# A helical minibinder against a YdhG-like domain

A tyrosine on a loop of the target, a YdhG-like domain-containing protein from Paraglaciecola, lies between helices 1 and 3 of a 92-residue minibinder. Its ring offers a surface for packing, and its hydroxyl can form hydrogen bonds. Beside it, the target's strands present further aromatic side chains, bordered by charged and polar ones.

Target sequence: MEYILNTQEDKRERLLKVMTCIEQCAPLASLSMDYNMPTFRTEQGWISVANQKHYLSVYTCQAEHIAAYKMLYPKQKTGKGCINFSDKDAIDFAALTDVINNALSE

Starting binder sequence: NPNDSPEEKLRKALALRFKFKLRMMKAILYHYAELRKEAGLPDDALVKSARKAYNEIKRIGSSGRKTPAELEVLLGAVDVAMNALKSAIQAS

Here is the predicted structure of the unmutated complex.
């Protein structure tokens, strides 16, 4: 069952859900395609979203921006200022809102 | 500033873009370096060259006021590194 549910996950659907979440949190942020990554910018910072081969990356401009997400999900794969959601990872959009607000300073 | 000359408006726009893209380069470089570390692999030639480029671009960009032409050179160097790093991440 879990294998079938994971294979039904559309990489485009997750990307669009993350982009919608960012647009709702920061409706005045500008959107551009930088290096084929949707990138949202304000005067304070930026967030980029990228579909990789087997995961979705959410990049922020500073390591501190994802700290709250890491505290809630210490096993979540992350780098310095980025969260890497595998195809099997659930995305907590309420917690992601904190990341977005920190990076774009809503 | 509405009173800026066209050349100063251009310089300010390029300076803001440079700051933004340099921060993106740092994030993408660290992501690729971490992918290799987590795979148990040493830094490859790309990590090494991109780290050197990042440090040099940051050093030059911090060393006083830059002209538009100088900013375009710095932006081009960031673009080269970013394209290589993005390709490597997507291949991983």
């Amino acid at each position: 069952m879990e294998y079938i549910l994971n294979t039904q996950e559309d990489k485009r659907e997750r990307l669009l859900k993350v982009m919608t979440c960012i647009e709702q949190c920061a409706p005045l942020a500008s959107l551009s395609m930088d290096y084929n990554m949707p990138t949202f910018r304000t005067e304070q910072g930026w967030i980029s979203v990228a579909n990789q081969k087997h995961y979705l990356s959410v990049y922020t401009c500073q390591a501190e921006h994802i700290a709250a997400y890491k505290m809630l999900y210490p096993k979540q794969k992350t780098g310095k200022g980025c969260i890497n959601f595998s195809d099997k990872d659930a995305i907590d959009f309420a917690a992601l809102t904190d990341v977005i607000n920190n990076a774009l300073s809503e | 500033n509405p009173n800026d000359s066209p050349e100063e408006k251009l310089r300010k726009a390029l300076a803001l873009r440079f700051k933004f893209k340099l921060r993106m380069m740092k994030a993408i470089l660290y992501h690729y370096a971490e992918l290799r570390k987590e795979a148990g692999l040493p830094d490859d030639a790309l990590v090494k060259s991109a780290r050197k480029a990042y440090n040099e671009i940051k050093r030059i960009g911090s060393s006083g006021r830059k002209t538009p032409a100088e900013l375009e050179v710095l932006l081009g160097a960031v673009d080269v590194a970013m394209n290589a790093l993005k390709s490597a991440i997507q291949a991983s």

This tyrosine is target Y35. In the starting design, binder helix 1 passes it and runs across target W46, Y55 and Y59, while helix 3 meets target Y35, M37 and Q52. All structures and binding effects described here are computed predictions, and experiments might show something different. Each candidate carries one mutation in the binder and is compared with the template, the best design so far.

## Helix 3 and the target's loops

The first candidate carries D79E, which lengthens a binder aspartate that rests against target Y35 and hydrogen-bonds to it. The mutation is computed to be strongly unfavorable, and the binder can no longer be placed with confidence. Since the charge is unchanged, the reach of the carboxylate probably matters.

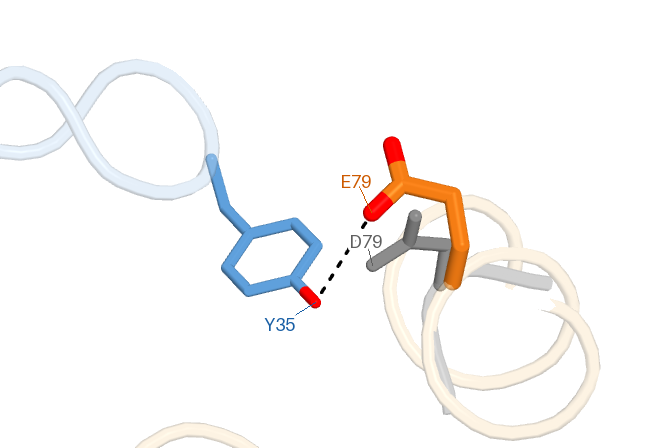
D79E is shown with the old side chain in gray, the new one in orange and target Y35 in blue. Throughout, dashed lines are the polar contacts of just the one model drawn; the text goes by what most predictions agree on, which may be fewer bonds.

Farther along the helix, I89W puts an indole in place of the isoleucine that lies against target Q52. This is computed to be highly unfavorable. No reliable arrangement of the complex emerges, perhaps because the site suits a compact aliphatic group better than a broad, rigid ring.

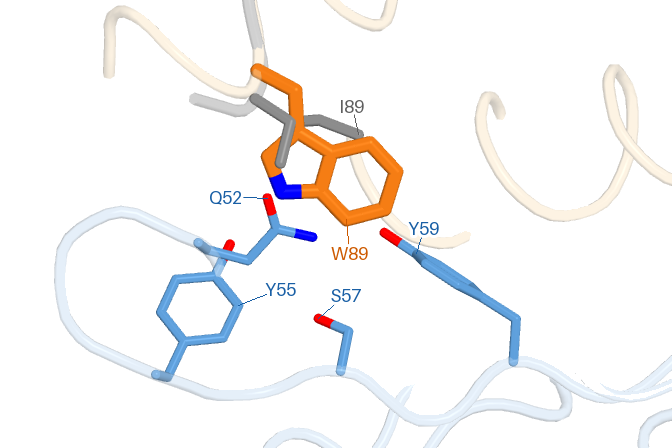
I89W, overlaid on the template's pose, appears with target Q52, Y55, S57 and Y59.

Binder K86 lies across target Y35 and M37, and K86G removes its side chain altogether. The computed effect is very unfavorable, leaving the binding mode uncertain. The lysine's methylene groups likely supply useful nonpolar contact, and glycine may also loosen the helix.

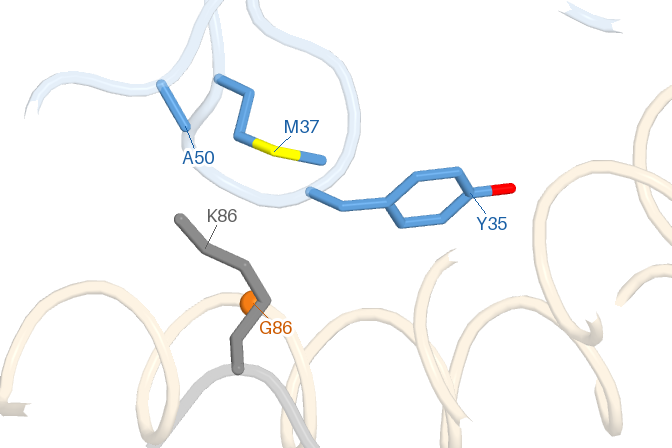
K86G is drawn beside target Y35, M37 and A50.

D79L replaces the aspartate bonded to target Y35 with a nonpolar residue of similar branching. It is computed to be strongly unfavorable, with no dependable placement of the binder. Leucine cannot accept a hydrogen bond, which suggests that shape alone is insufficient here.

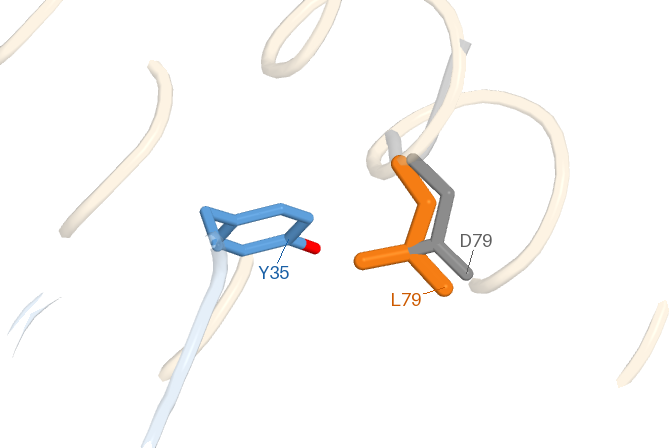
D79L is superimposed on the template's pose next to target Y35.

With M82Y, a flexible binder methionine touching target Y35 becomes an aromatic residue. The candidate is computed to be markedly unfavorable, and its interface is unresolved. A plausible cause is crowding, as the added ring may need space that the target's tyrosine occupies.

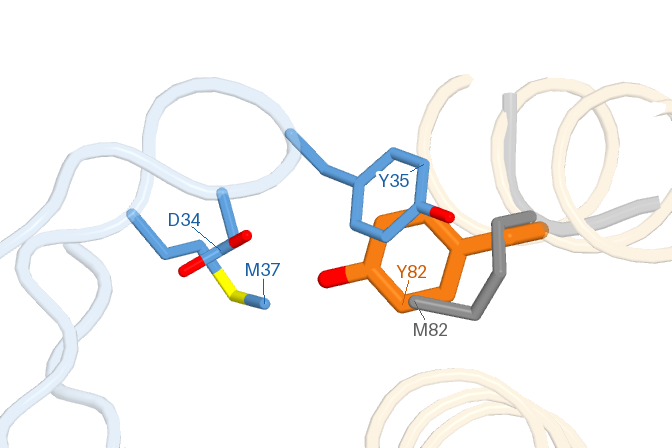
M82Y, laid onto the template's pose, is shown with target D34, Y35 and M37.

## The aromatic strands and the neighboring loop

On helix 1, R23Y alters an arginine that only grazes target W46, C61 and Q62. The exchange is computed to be very unfavorable and yields no trustworthy complex. Such marginal contacts do not readily explain so large an effect, although a rigid ring may fit poorly beside the target's tryptophan.

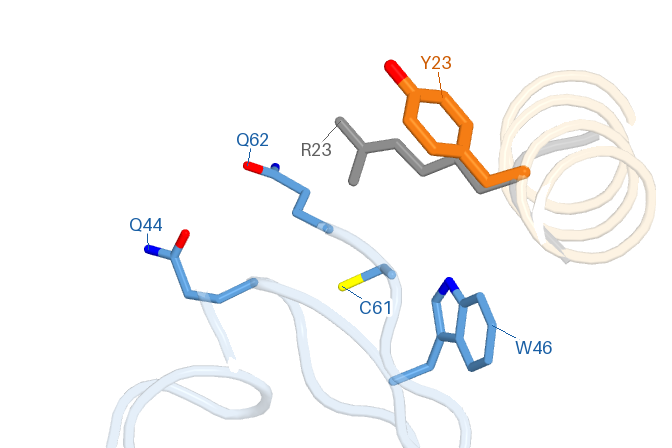
R23Y is overlaid on the template's pose among target Q44, W46, C61 and Q62.

Binder H31 hydrogen-bonds to target Y55 and Y59 and sits against both, as well as target C82 and N84. Its mutation to an acid, H31D, is computed to be unfavorable. The new contacts cannot be assigned with confidence, but aspartate presumably lacks the ring and the reach needed to bridge the tyrosines.

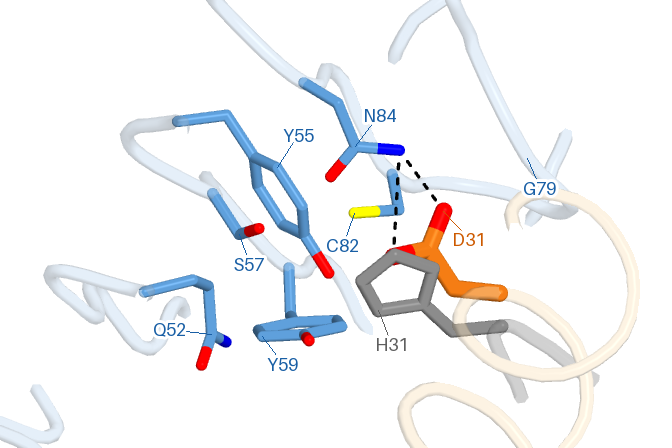
H31D is shown with nearby target residues including Y55, Y59, C82 and N84.

One turn onward, L35W enlarges a binder leucine in glancing contact with target Y55. A strongly unfavorable effect is computed, and the binder's position becomes uncertain. Light contact need not imply spare room, and the indole may obstruct the approach of helix 1.

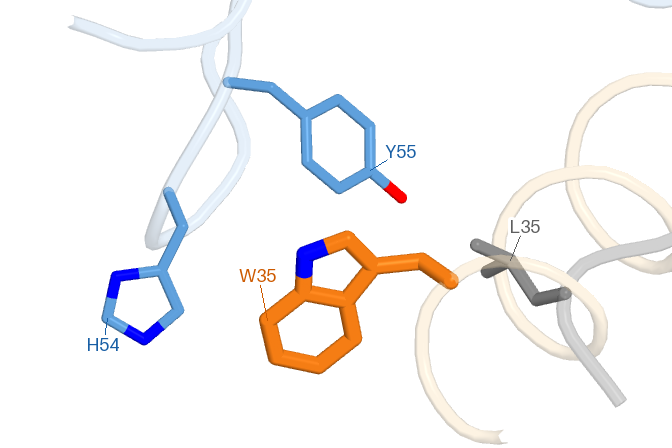
Binder mutation L35W appears next to target H54 and Y55.

Back on helix 3, D79W exchanges the aspartate that hydrogen-bonds to target Y35 for the largest aromatic side chain. This too is computed to be highly unfavorable, without a well-defined complex. Any stacking that the indole could offer apparently fails to replace the short polar contact.

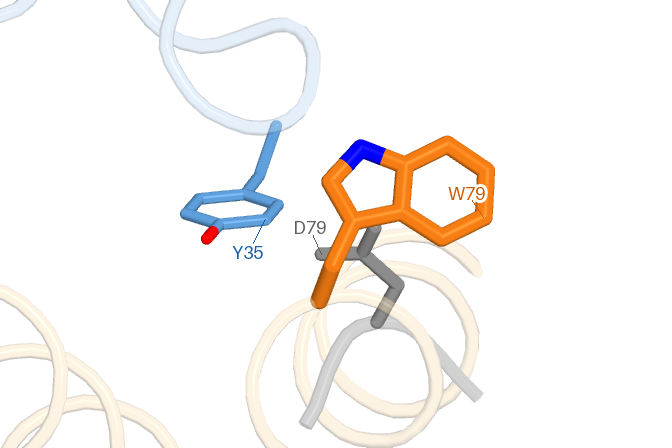
D79W is viewed alongside target Y35.

H31S puts a small hydroxyl-bearing residue where the binder's histidine links target Y55 and Y59. The result is computed to be very unfavorable, and no reliable binding geometry is found. Serine, like aspartate, can form hydrogen bonds, so the two candidates suggest that this position needs the size and geometry of the imidazole as well as its polarity.

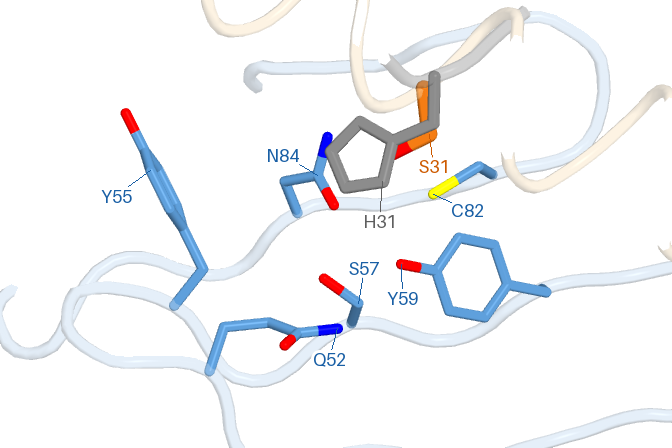
H31S is drawn with target Q52, Y55, S57, Y59, C82 and N84.

A27G deletes the binder methyl group that rests on target W46. Small as it is, the mutation is computed to be strongly unfavorable and leaves the docking in doubt. Lost packing and the low helix propensity of glycine are both plausible causes, which this candidate cannot separate.

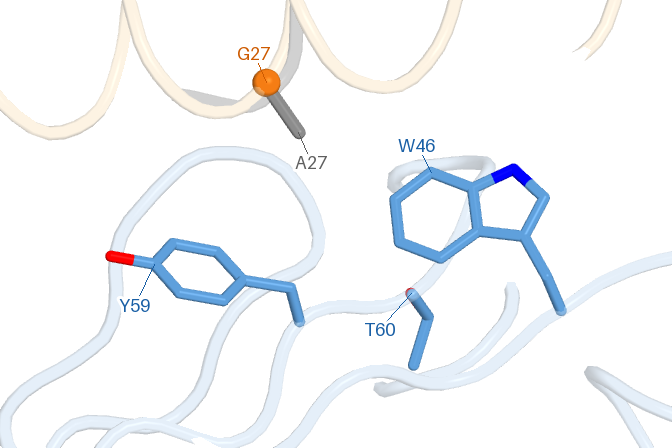
A27G, superimposed on the template's pose, appears with target W46, Y59 and T60.

## Both helices around target D34 and Y35

M82A trims the binder methionine beside target Y35 to a methyl group. This mutation is computed to be favorable, and the candidate becomes the template. Binder A82 still touches the tyrosine, and binder I28 and N83 now do so too, although I28 gives up its contact with target Y59. The smaller residue probably lets the target's ring settle between the helices, a reading that also fits the poor result for M82Y.

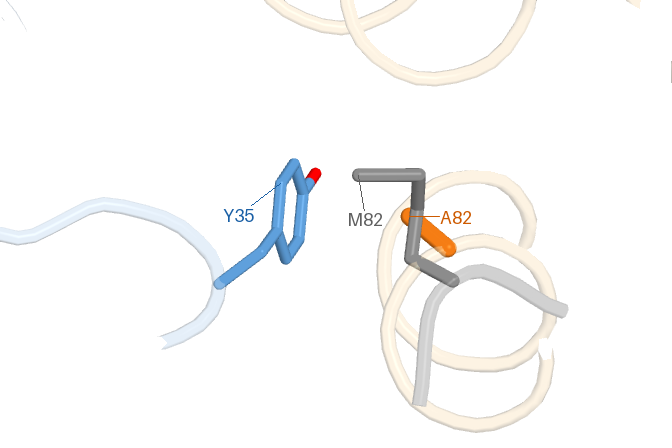
M82A is shown next to target Y35.

In this template, binder K21 forms a salt bridge with target D34 and leans on target Y35. Truncating it through K21A is computed to be highly unfavorable. The complex is no longer predicted with confidence, likely because alanine supplies neither the charge nor the long aliphatic stem.

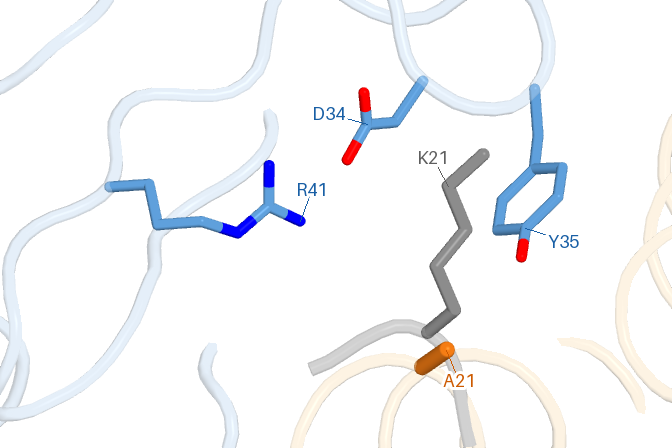
K21A appears with target D34, Y35 and R41.

K21L replaces the same lysine, the partner of target D34 and Y35, with a branched hydrocarbon. The computed outcome is unfavorable. Binder L21 contacts both residues and makes a backbone hydrogen bond with the tyrosine, while binder R17 takes up a salt bridge to target D34. However, binder D79 and N83 lose their contacts with target Y35, including the aspartate's hydrogen bond. Leucine seems to preserve local packing that alanine cannot, at a cost to helix 3.

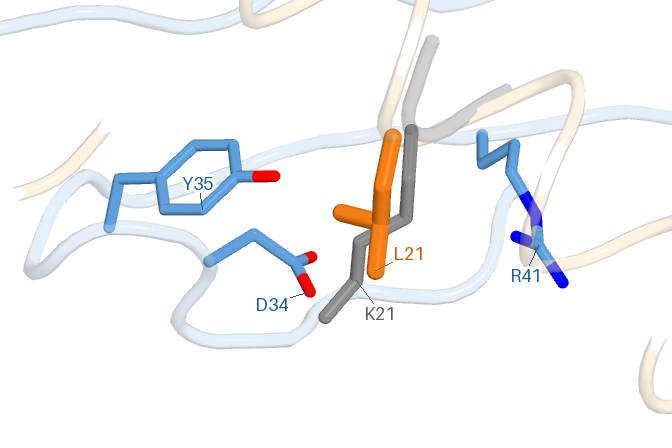
K21L is drawn among target D34, Y35 and R41.

D79Y offers a phenol in place of the carboxylate hydrogen-bonded to target Y35. Relative to the template, it is computed to be unfavorable. Binder Y79 only brushes the target's tyrosine, and binder N83 loses contact with it. Binder K21 gains a backbone hydrogen bond with that residue and binder A27 gains contact with target W46, apparently without making up the loss. Every replacement at position 79 is consistent with a need for a short, precisely placed acceptor.

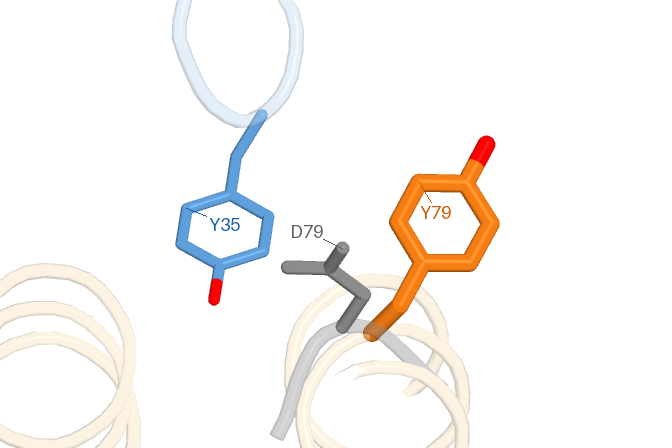
D79Y is pictured beside target Y35.

Binder M24 nestles among target D34, Y35 and W46, and M24Q substitutes an amide of similar length. The mutation is computed to be strongly unfavorable. Binder Q24 keeps the aromatic contacts and adds hydrogen bonds to target T39 and S48, while the salt bridge from binder K21 to target D34 disappears. Taking an amide out of water is costly, and the new bonds probably do not repay that cost between aromatic rings.

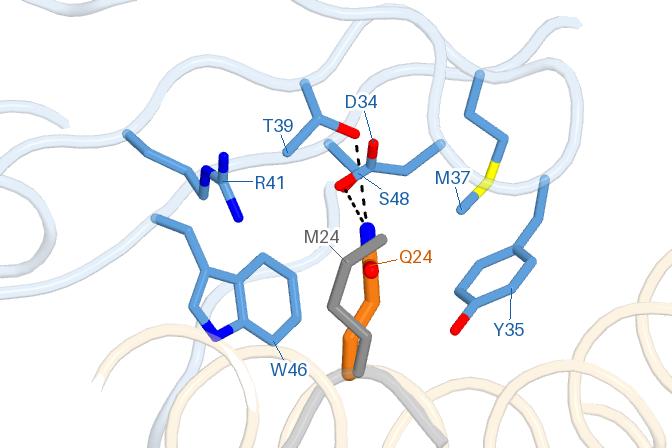
M24Q is shown with target residues including D34, Y35, T39, W46 and S48.

## The flanks of the interface

At the far end of helix 3, I89K introduces a charge where the template's isoleucine now lightly touches target Q52, Y55 and Y59. The effect is computed to be very unfavorable, with no secure placement of the binder. These faint contacts explain little, but the results for lysine and tryptophan together suggest a preference for a compact nonpolar residue.

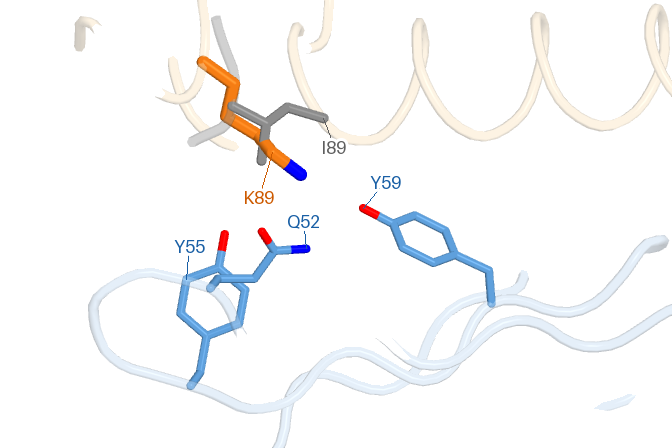
I89K is laid onto the template's pose near target Q52, Y55 and Y59.

R17D reverses the charge of a helix 1 arginine that has no persistent target contact in the template. The reversal is computed to be favorable and is carried forward with M82A. Binder D17 forms a salt bridge with target R41, and binder F20 gains contact with target G45. Meanwhile, binder K21 loses its bridge to target D34 and lies close to the like charge of target R41. The new ion pair apparently outweighs these costs, perhaps partly by tempering that repulsion.

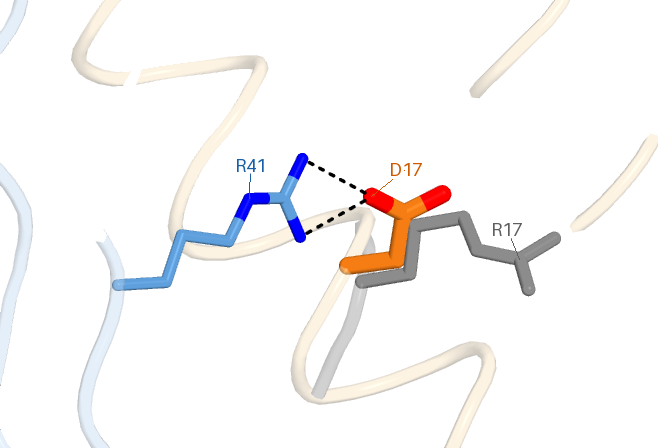
R17D is shown with target R41.

In the updated template, binder R23 lies against target W46 and hydrogen-bonds to the backbone of target C61. R23Q, which makes it shorter and neutral, is computed to be favorable and joins the template. Binder Q23 gives up the backbone bond, but both contacts target W46 and hydrogen-bonds to it. A flexible amide may match the edge of the indole better than either a long, charged arginine or a rigid tyrosine.

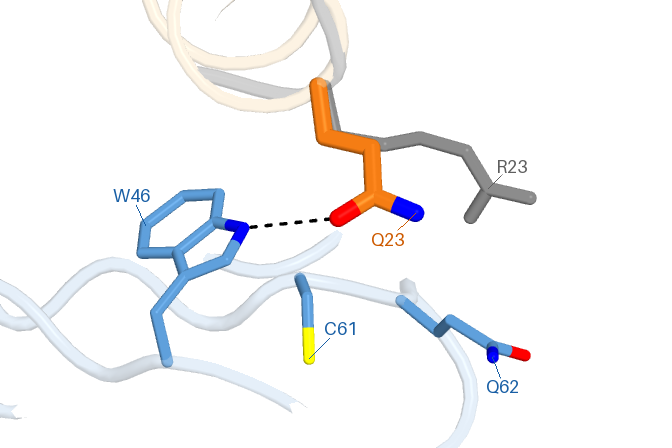
R23Q appears alongside target W46, C61 and Q62.

## The interface as a whole

The best design of the series carries R17D+R23Q+M82A, a combination computed to be strongly favorable relative to the starting binder.

Final binder sequence: NPNDSPEEKLRKALALDFKFKLQMMKAILYHYAELRKEAGLPDDALVKSARKAYNEIKRIGSSGRKTPAELEVLLGAVDVAANALKSAIQAS

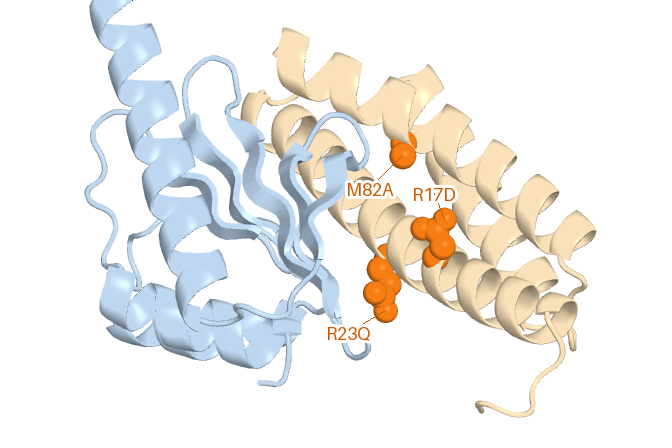
The final complex is shown with the target in pale blue, the binder in pale orange and the side chains of R17D+R23Q+M82A as orange spheres.

The predictions favor a binder that surrounds target Y35 with two helices. Helix 1 contributes the long stem of K21 and the nonpolar M24 and I28, while helix 3 supplies a hydrogen-bonding aspartate at 79, a small alanine at 82 and the adjacent N83. Farther along helix 3, the preference is for lysine at 86 against target M37 and a compact isoleucine at 89 near target Q52.

Along the strands, the predictions favor an acid at binder position 17 facing target R41, glutamine at 23 beside target W46, alanine over glycine at 27, and histidine at 31 bridging target Y55 and Y59. The modelled interface also pairs binder F20 with target W46, binder Y30 with target K80, binder E38 with target K77 and binder Q90 with target N51 and Q52, though no candidate tests these positions.

The changes predicted to weaken binding are large aromatic residues at binder positions 23, 35, 82 and 89, glycine at 27 or 86, an amide at 24, lysine at 89, and every tested replacement of K21, H31 or D79. On this surface, the predictions favor side chains of closely matched length and polarity over added bulk.